Researcher: A lone aspartate sits among the mostly uncharged helical residues of this site, on a bacterial NIF system FeS cluster assembly NifU C-terminal domain-containing protein.

The target is: MCALFGDEPAGARSRRLKGDSVKERVQEVLETIRPALQADGGDIELVDVVDGVVKVRLVGACGGCPMSQLTLANGVERVLKQEIPEVVRVEPV

The starting minibinder, 67 residues long, is: PPPYEEARFARSFYRLVKMQGREFAIDMARDLGRRDLEMLYYMYYYFRDEDPEFAEIVLDVIEELRQ

Predicted structure:
């Protein structure tokens, strides 16, 4: 079991994975989404993460009718589930 | 107020789906169209010249939902 077994990349930092809460990881992914929403005067804020349920607030231009908010929140949910297996669902608040 | 609110939503929707691939765009358009098919029509005409590939995805979903 030498360092060459398993193709260990230089960026394989186990502490990040063990030390990061689901909430911290969710915030990081949301930061990748925010520029797209902010370009048109909207935004998304993380309110909380409880038992895999991610509560977000869509603000500004993203705060249109409730059906529009639900559609955007569902899109965010798909992105989060791809990146963070612990995510169960996303709820707009 | 409705016309500019529709454009703002359409732009936000568009930017979000462009971060992802075609399958994501199709899924998002289906979700939107089940609740607001008229908005899908709006987005088709809004983007048909700007991003024909995206507009074609939207049109395909419109036709699927009209069945």
């Amino acid at each position: 079991m030498c360092a060459l077994f398993g193709d260990e990349p230089a960026g394989a930092r186990s502490r990040r994975l063990k030390g990061d809460s689901v909430k911290e990881r969710v915030q990081e992914v949301l930061e990748t989404i925010r520029p797209a929403l902010q370009a048109d005067g909207g935004d998304i804020e993380l309110v909380d993460v409880v038992d895999g349920v991610v509560k977000v607030r869509l603000v500004g231009a993203c705060g249109g009718c409730p059906m529009s908010q639900l559609t955007l929140a569902n899109g965010v949910e798909r992105v989060l589930k791809q990146e963070i297996p612990e995510v169960v669902r996303v709820e707009p608040v | 107020p409705p016309p500019y609110e529709e454009a703002r939503f359409a732009r936000s929707f568009y930017r979000l789906v462009k971060m992802q691939g075609r399958e994501f765009a199709i899924d998002m358009a289906r979700d939107l169209g089940r609740r607001d098919l008229e908005m899908l029509y709006y987005m088709y005409y809004y983007f048909r010249d700007e991003d024909p590939e995206f507009a074609e995805i939207v049109l395909d979903v419109i036709e699927e939902l009209r069945q």

Modeller: Every structure and outcome here is computed, with no experimental check. The binder meets the site with its first two helices, and each candidate is compared with the working design, initially this starting sequence.

Researcher: In the binder's first helix, R11 rests against that aspartate, target D40, and F13 against target T71. What do R11H and F13E do together?

Modeller: The candidate ranks far worse and has no reliable bound arrangement. Losing a positive charge near target D40 or replacing an aromatic contact with an acid could each be responsible.

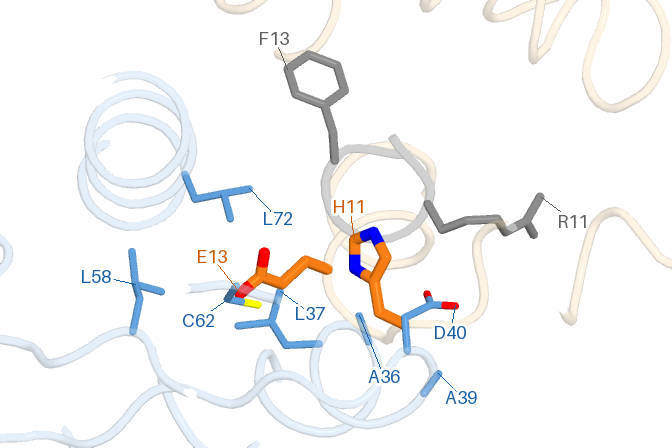
R11H and F13E are laid onto the earlier pose near target L37, D40 and L72, with old side chains gray, new ones orange and target residues blue. Throughout, dashed lines are the polar contacts of just the one model drawn; a bond that most other predictions lack is treated as absent in the text.

Researcher: In the second helix, M28 lies against target G75. What about M28L?

Modeller: Predicted affinity is about the same, so methionine stays. Leucine touches target N74 and G75, and binder S12 gains contact with target L72. Either hydrophobic side chain seems able to cover the glycine.

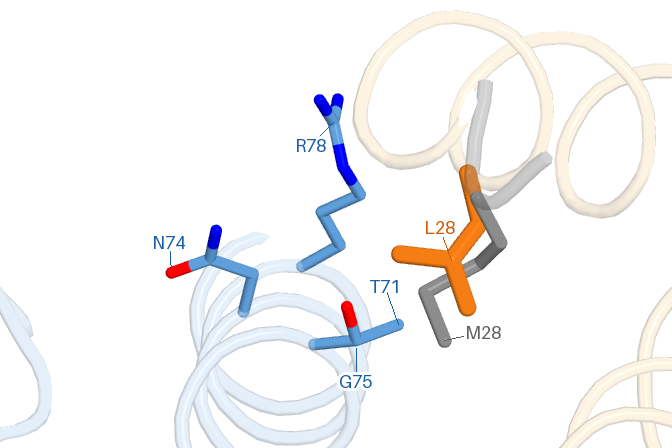
M28L is shown with target T71, N74, G75 and R78.

Researcher: Binder D27 leans on target R78. How does D27E fare?

Modeller: It ranks about level and is not kept. The longer acid forms a salt bridge with target R78, but water may compete enough to cancel the benefit.

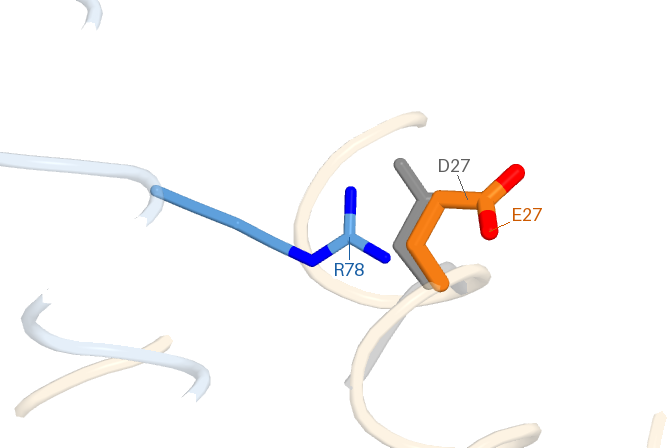
D27E is shown beside target R78.

Researcher: In the first helix, S12 only grazes target L37, D40 and C62. And S12T?

Modeller: It is predicted to strengthen binding and joins the working design. Threonine packs against target L37 and L72, while binder R8 gains contact with target D40. The added methyl group probably fills a small hydrophobic gap between the leucines.

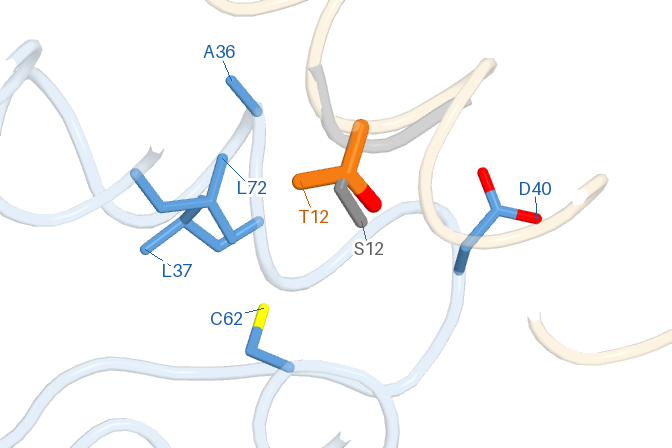
S12T is shown with target L37, D40, C62 and L72.

Researcher: One turn along, binder L16 touches target G75. What does L16M do?

Modeller: The ranking hardly moves, and leucine stays. Methionine makes the same contact, so its flexibility apparently adds little.

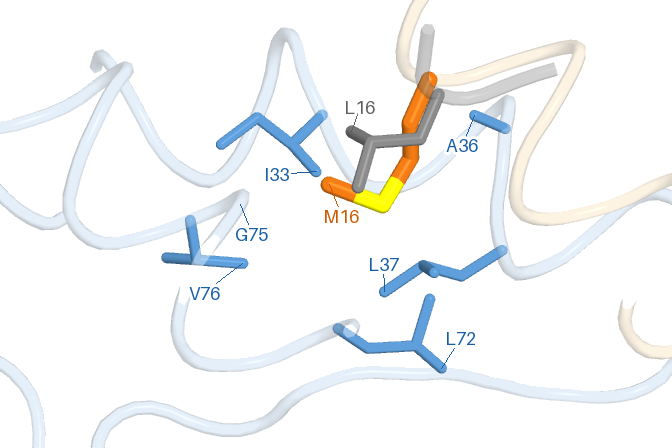
L16M is shown with target I33, L72, G75 and V76.

Researcher: Binder F9 lies across target S68, T71 and L72. What happens with F9R?

Modeller: By the model, this candidate is far less likely to bind. It has no dependable placement on the target. A charged group is probably a poor substitute for a ring on this uncharged patch.

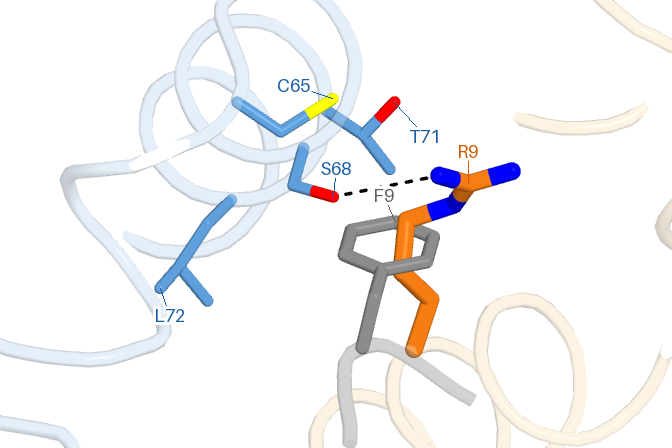
F9R is shown with target C65, S68, T71 and L72.

Researcher: Binder R15 runs along target A36 and A39 and forms a salt bridge with D40. How about R15V?

Modeller: Predicted affinity is far lower. Valine retains only target A36, and target T71 loses binder F9 while gaining binder M28. The short, neutral side chain likely lacks both the reach and the charge that suit this spot.

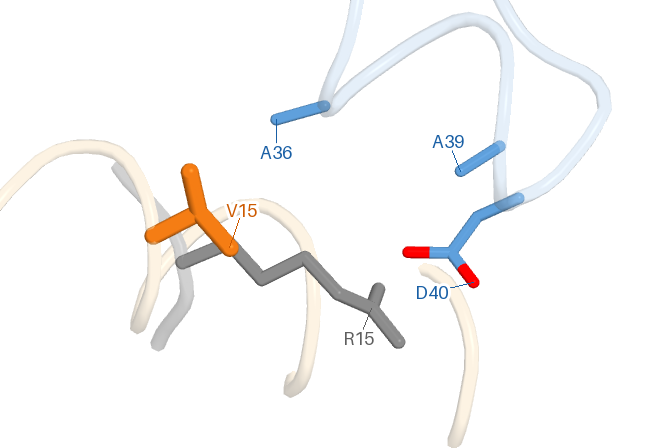
R15V is shown with target A36, A39 and D40.

Researcher: Binder M19 meets target I33. What comes of M19Y?

Modeller: It ranks worse. Tyrosine finds no lasting contact, although binder M28 picks up target T71. The rigid ring may be unable to settle where methionine bends to fit.

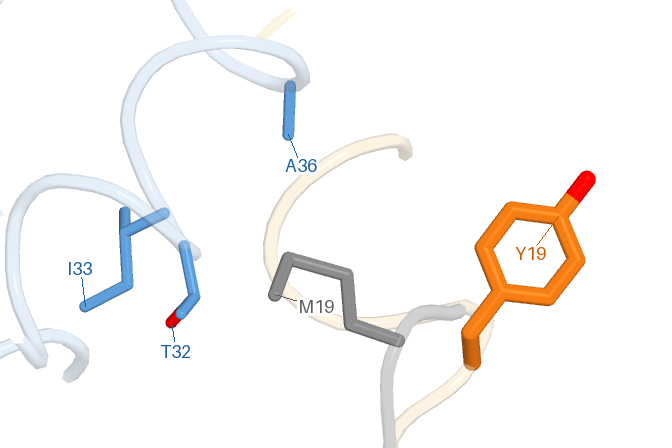
M19Y is shown with target T32, I33 and A36.

Researcher: Back at binder L16, over target G75, what does L16V do?

Modeller: It is predicted to weaken binding. Valine merely brushes target A36 and L37, and binder R8 loses target D40. Valine is probably too short to reach the glycine, and it is less favorable in a helix.

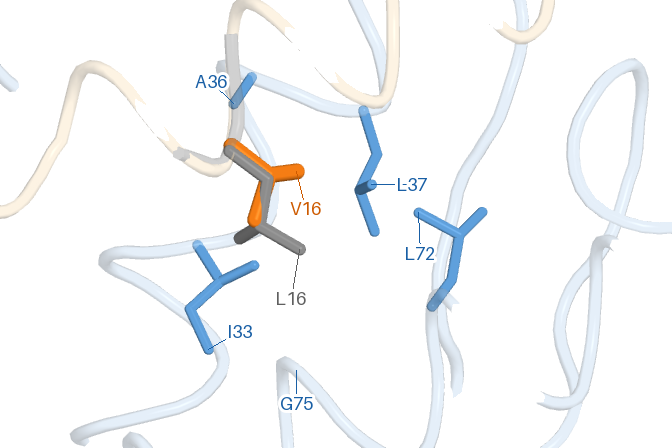
L16V is shown with target A36, L37 and G75.

Researcher: Binder F9 covers target S68, T71 and L72, and binder R11 now has a salt bridge with target D40. What about F9N with R11I?

Modeller: The pair ranks far worse, with no convincing bound structure. It removes both an aromatic surface and a charge pair, and their costs cannot be separated. The working design still carries only S12T.

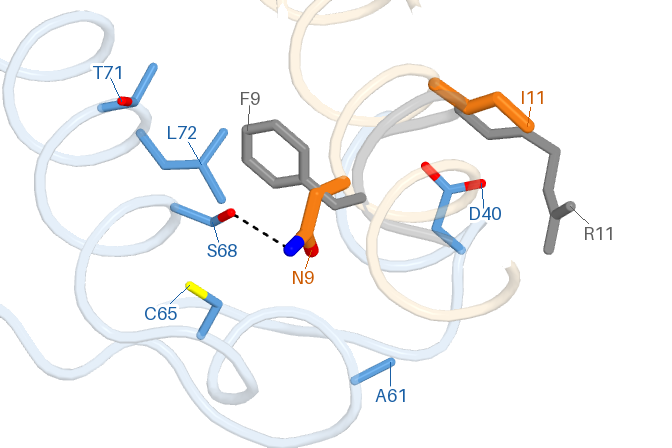
F9N and R11I are shown with target D40, S68, T71 and L72.

Researcher: Binder R8 touches target D40 and A61, and L32 in the second helix touches target T71. How do R8W and L32A fare?

Modeller: Predicted affinity is lower, so neither is kept. Tryptophan hydrogen-bonds to the backbone of target D40 and lies against D40, A61, C62 and L72, while alanine scarcely reaches target T71. Losing the leucine's packing or the arginine's charge may outweigh the new contacts.

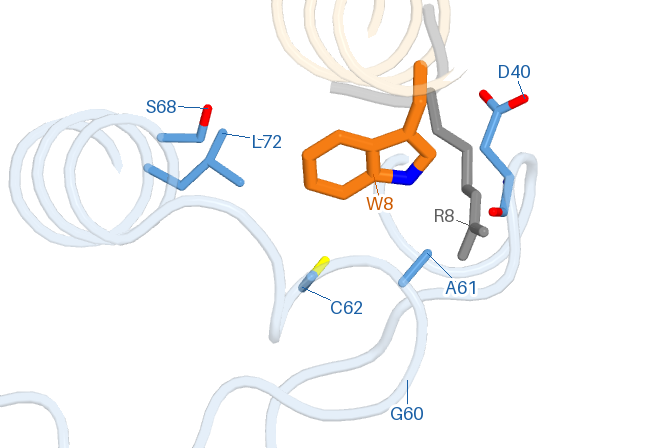
R8W is shown with target D40, A61, C62 and L72.

Researcher: Binder R15 spans target A36, A39 and D40, and binder L16 sits on target G75. What about R15I with L16Y?

Modeller: The model makes binding far less likely and cannot place this candidate with confidence. Isoleucine, like valine, cannot form the salt bridge, which may be explanation enough. The tyrosine's own effect is unknown.

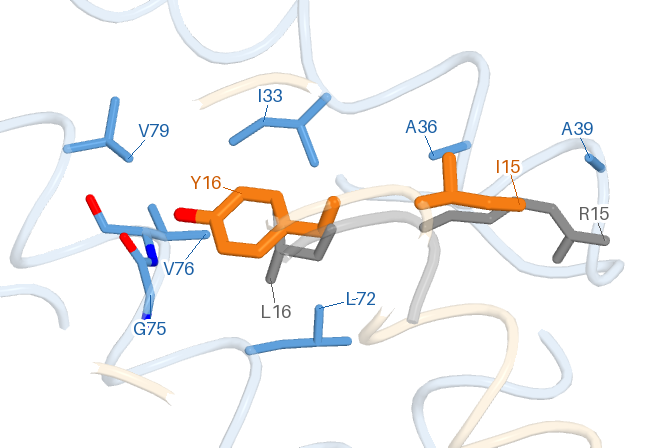
R15I and L16Y are shown with target I33, A36, A39 and G75.

Researcher: And L16F alone, replacing that leucine on target G75?

Modeller: Predicted affinity is higher, and the working design now has S12T and L16F. The ring keeps target G75 and adds I33, V76 and V79, while binder M28 gains target T71. Glycine's lack of a side chain likely leaves a hydrophobic hollow that phenylalanine fills better than leucine, methionine or valine.

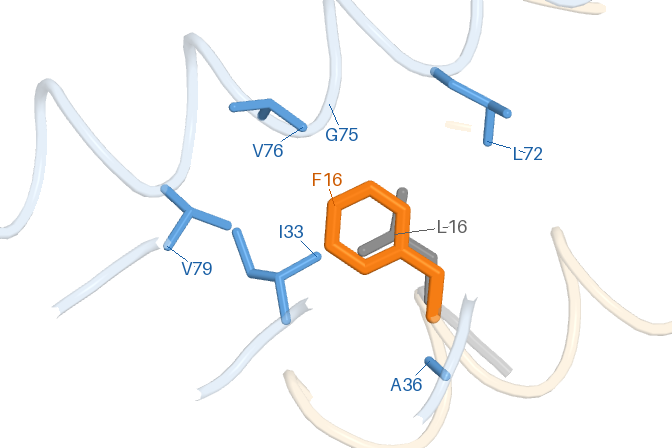
L16F is shown with target I33, G75, V76 and V79.

Researcher: E6, in the binder's first helix, has no persistent target contact. What does E6R do?

Modeller: Predicted binding is essentially unchanged, so glutamate stays. Arginine finds no partner either, which probably explains why reversing the charge matters so little.

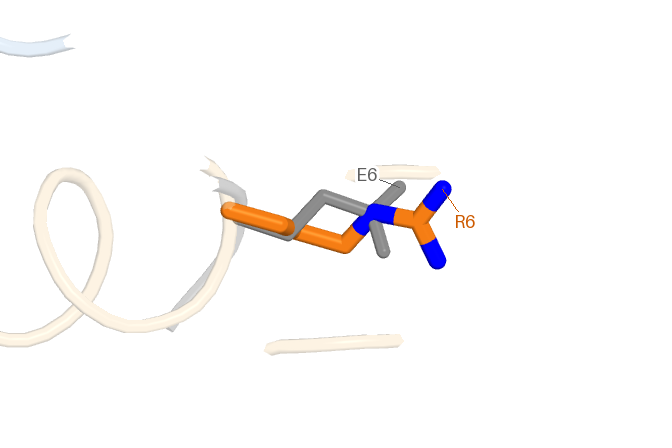
E6R is shown with no target residue near enough to draw.

Researcher: What about R15K, where the arginine contacts target A36 and A39 and pairs with D40?

Modeller: It ranks about the same, and arginine remains. Lysine preserves both alanine contacts and the salt bridge. Set beside valine, this suggests that a long, positive side chain is what counts.

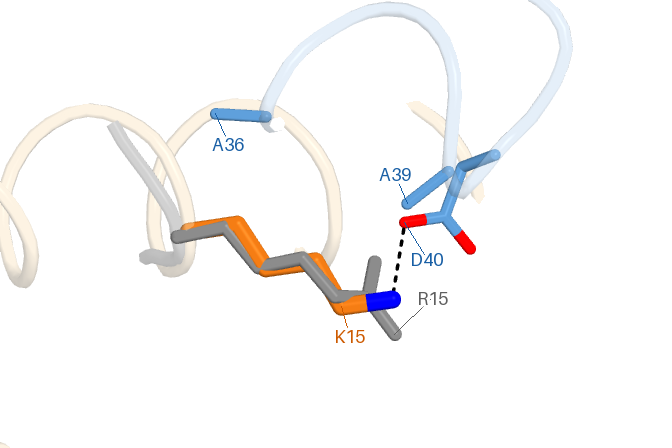
R15K is shown with target A36, A39 and D40.

Researcher: Binder M28 now touches target T71 and G75, while binder A29 has no regular contact. How do M28L and A29S fare together?

Modeller: The candidate ranks better, and both mutations enter the working design. Leucine keeps the same partners, and serine has none on the target. Binder D31 gains a hydrogen bond to target T71, while binder F9 loses target T71 and binder T12 loses target L72. These contacts do not clearly explain the gain. M28L alone is neutral in the starting design, but the surroundings now differ, so neither mutation can take the credit.

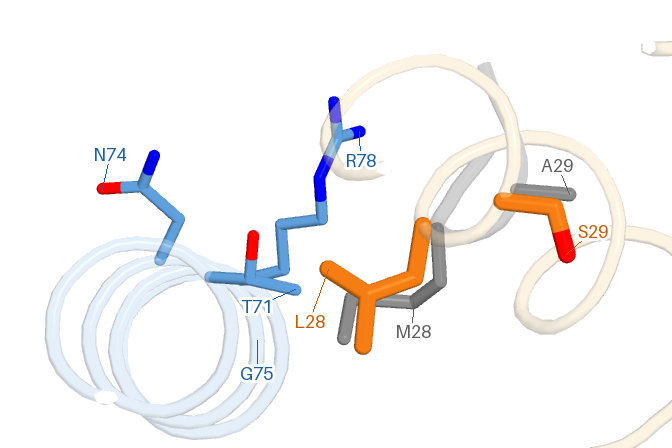
M28L and A29S are shown with target T71, N74, G75 and R78.

Researcher: Binder F9 now rests on target S68 and L72, and binder M19 on target I33. What do F9R and M19P do?

Modeller: They are predicted to weaken binding greatly and are dropped. Arginine touches target C65 instead, and proline holds no contact, although binder R8 gains target D40 and binder F16 gains target L72. F9R already ranks far worse alone, and proline may also distort the first helix.

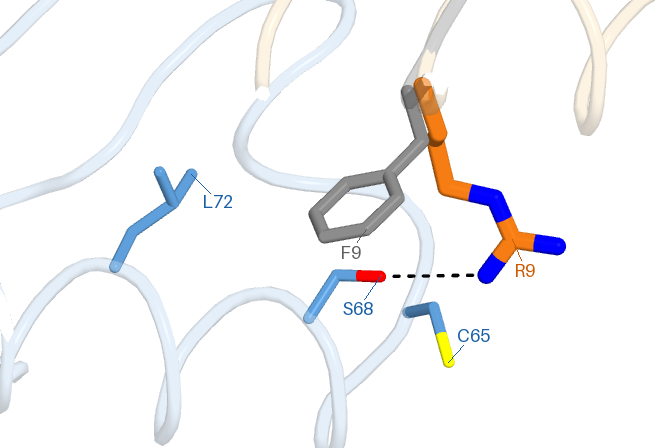
F9R is shown with target C65, S68 and L72.

Researcher: Which design comes out best overall?

Modeller: The one carrying S12T, L16F, M28L and A29S. It ranks far better than the start, and its interface is predicted with confidence.

Its sequence is: PPPYEEARFARTFYRFVKMQGREFAIDLSRDLGRRDLEMLYYMYYYFRDEDPEFAEIVLDVIEELRQ

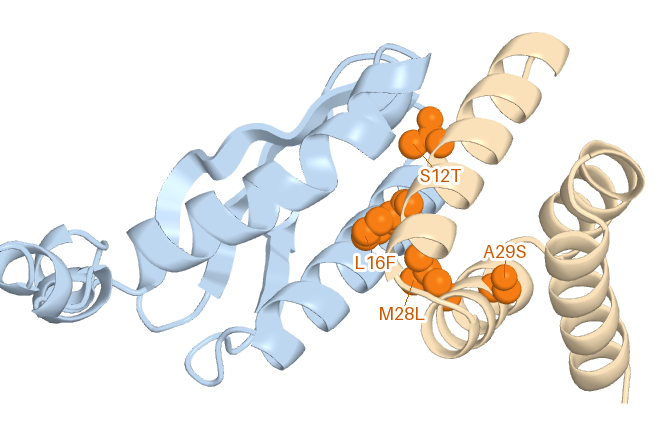
The final complex is shown with the target pale blue, the binder pale orange and the side chains changed by S12T, L16F, M28L and A29S as orange spheres.

Researcher: So what does this target want from a binder?

Modeller: The predictions favor a first helix that fits the hydrophobic surface closely: phenylalanine at 16 over target G75, threonine at 12 against target L37, phenylalanine at 9 on target S68 and L72, and flexible methionine at 19 beside target I33. They also favor arginine or lysine at 15 to pair with target D40. Binder R11 and F13 look worth keeping, though the evidence comes only from paired mutations.

On the second helix, the favored design lays L28 and L32 against target T71, with S29 alongside, and uses D31 to hydrogen-bond to target T71 and N74. Either acid serves at binder position 27, opposite target R78. The predictions argue against arginine at binder position 9, valine at 15 or 16, and tyrosine at 19, and against assuming that an extra contact always helps.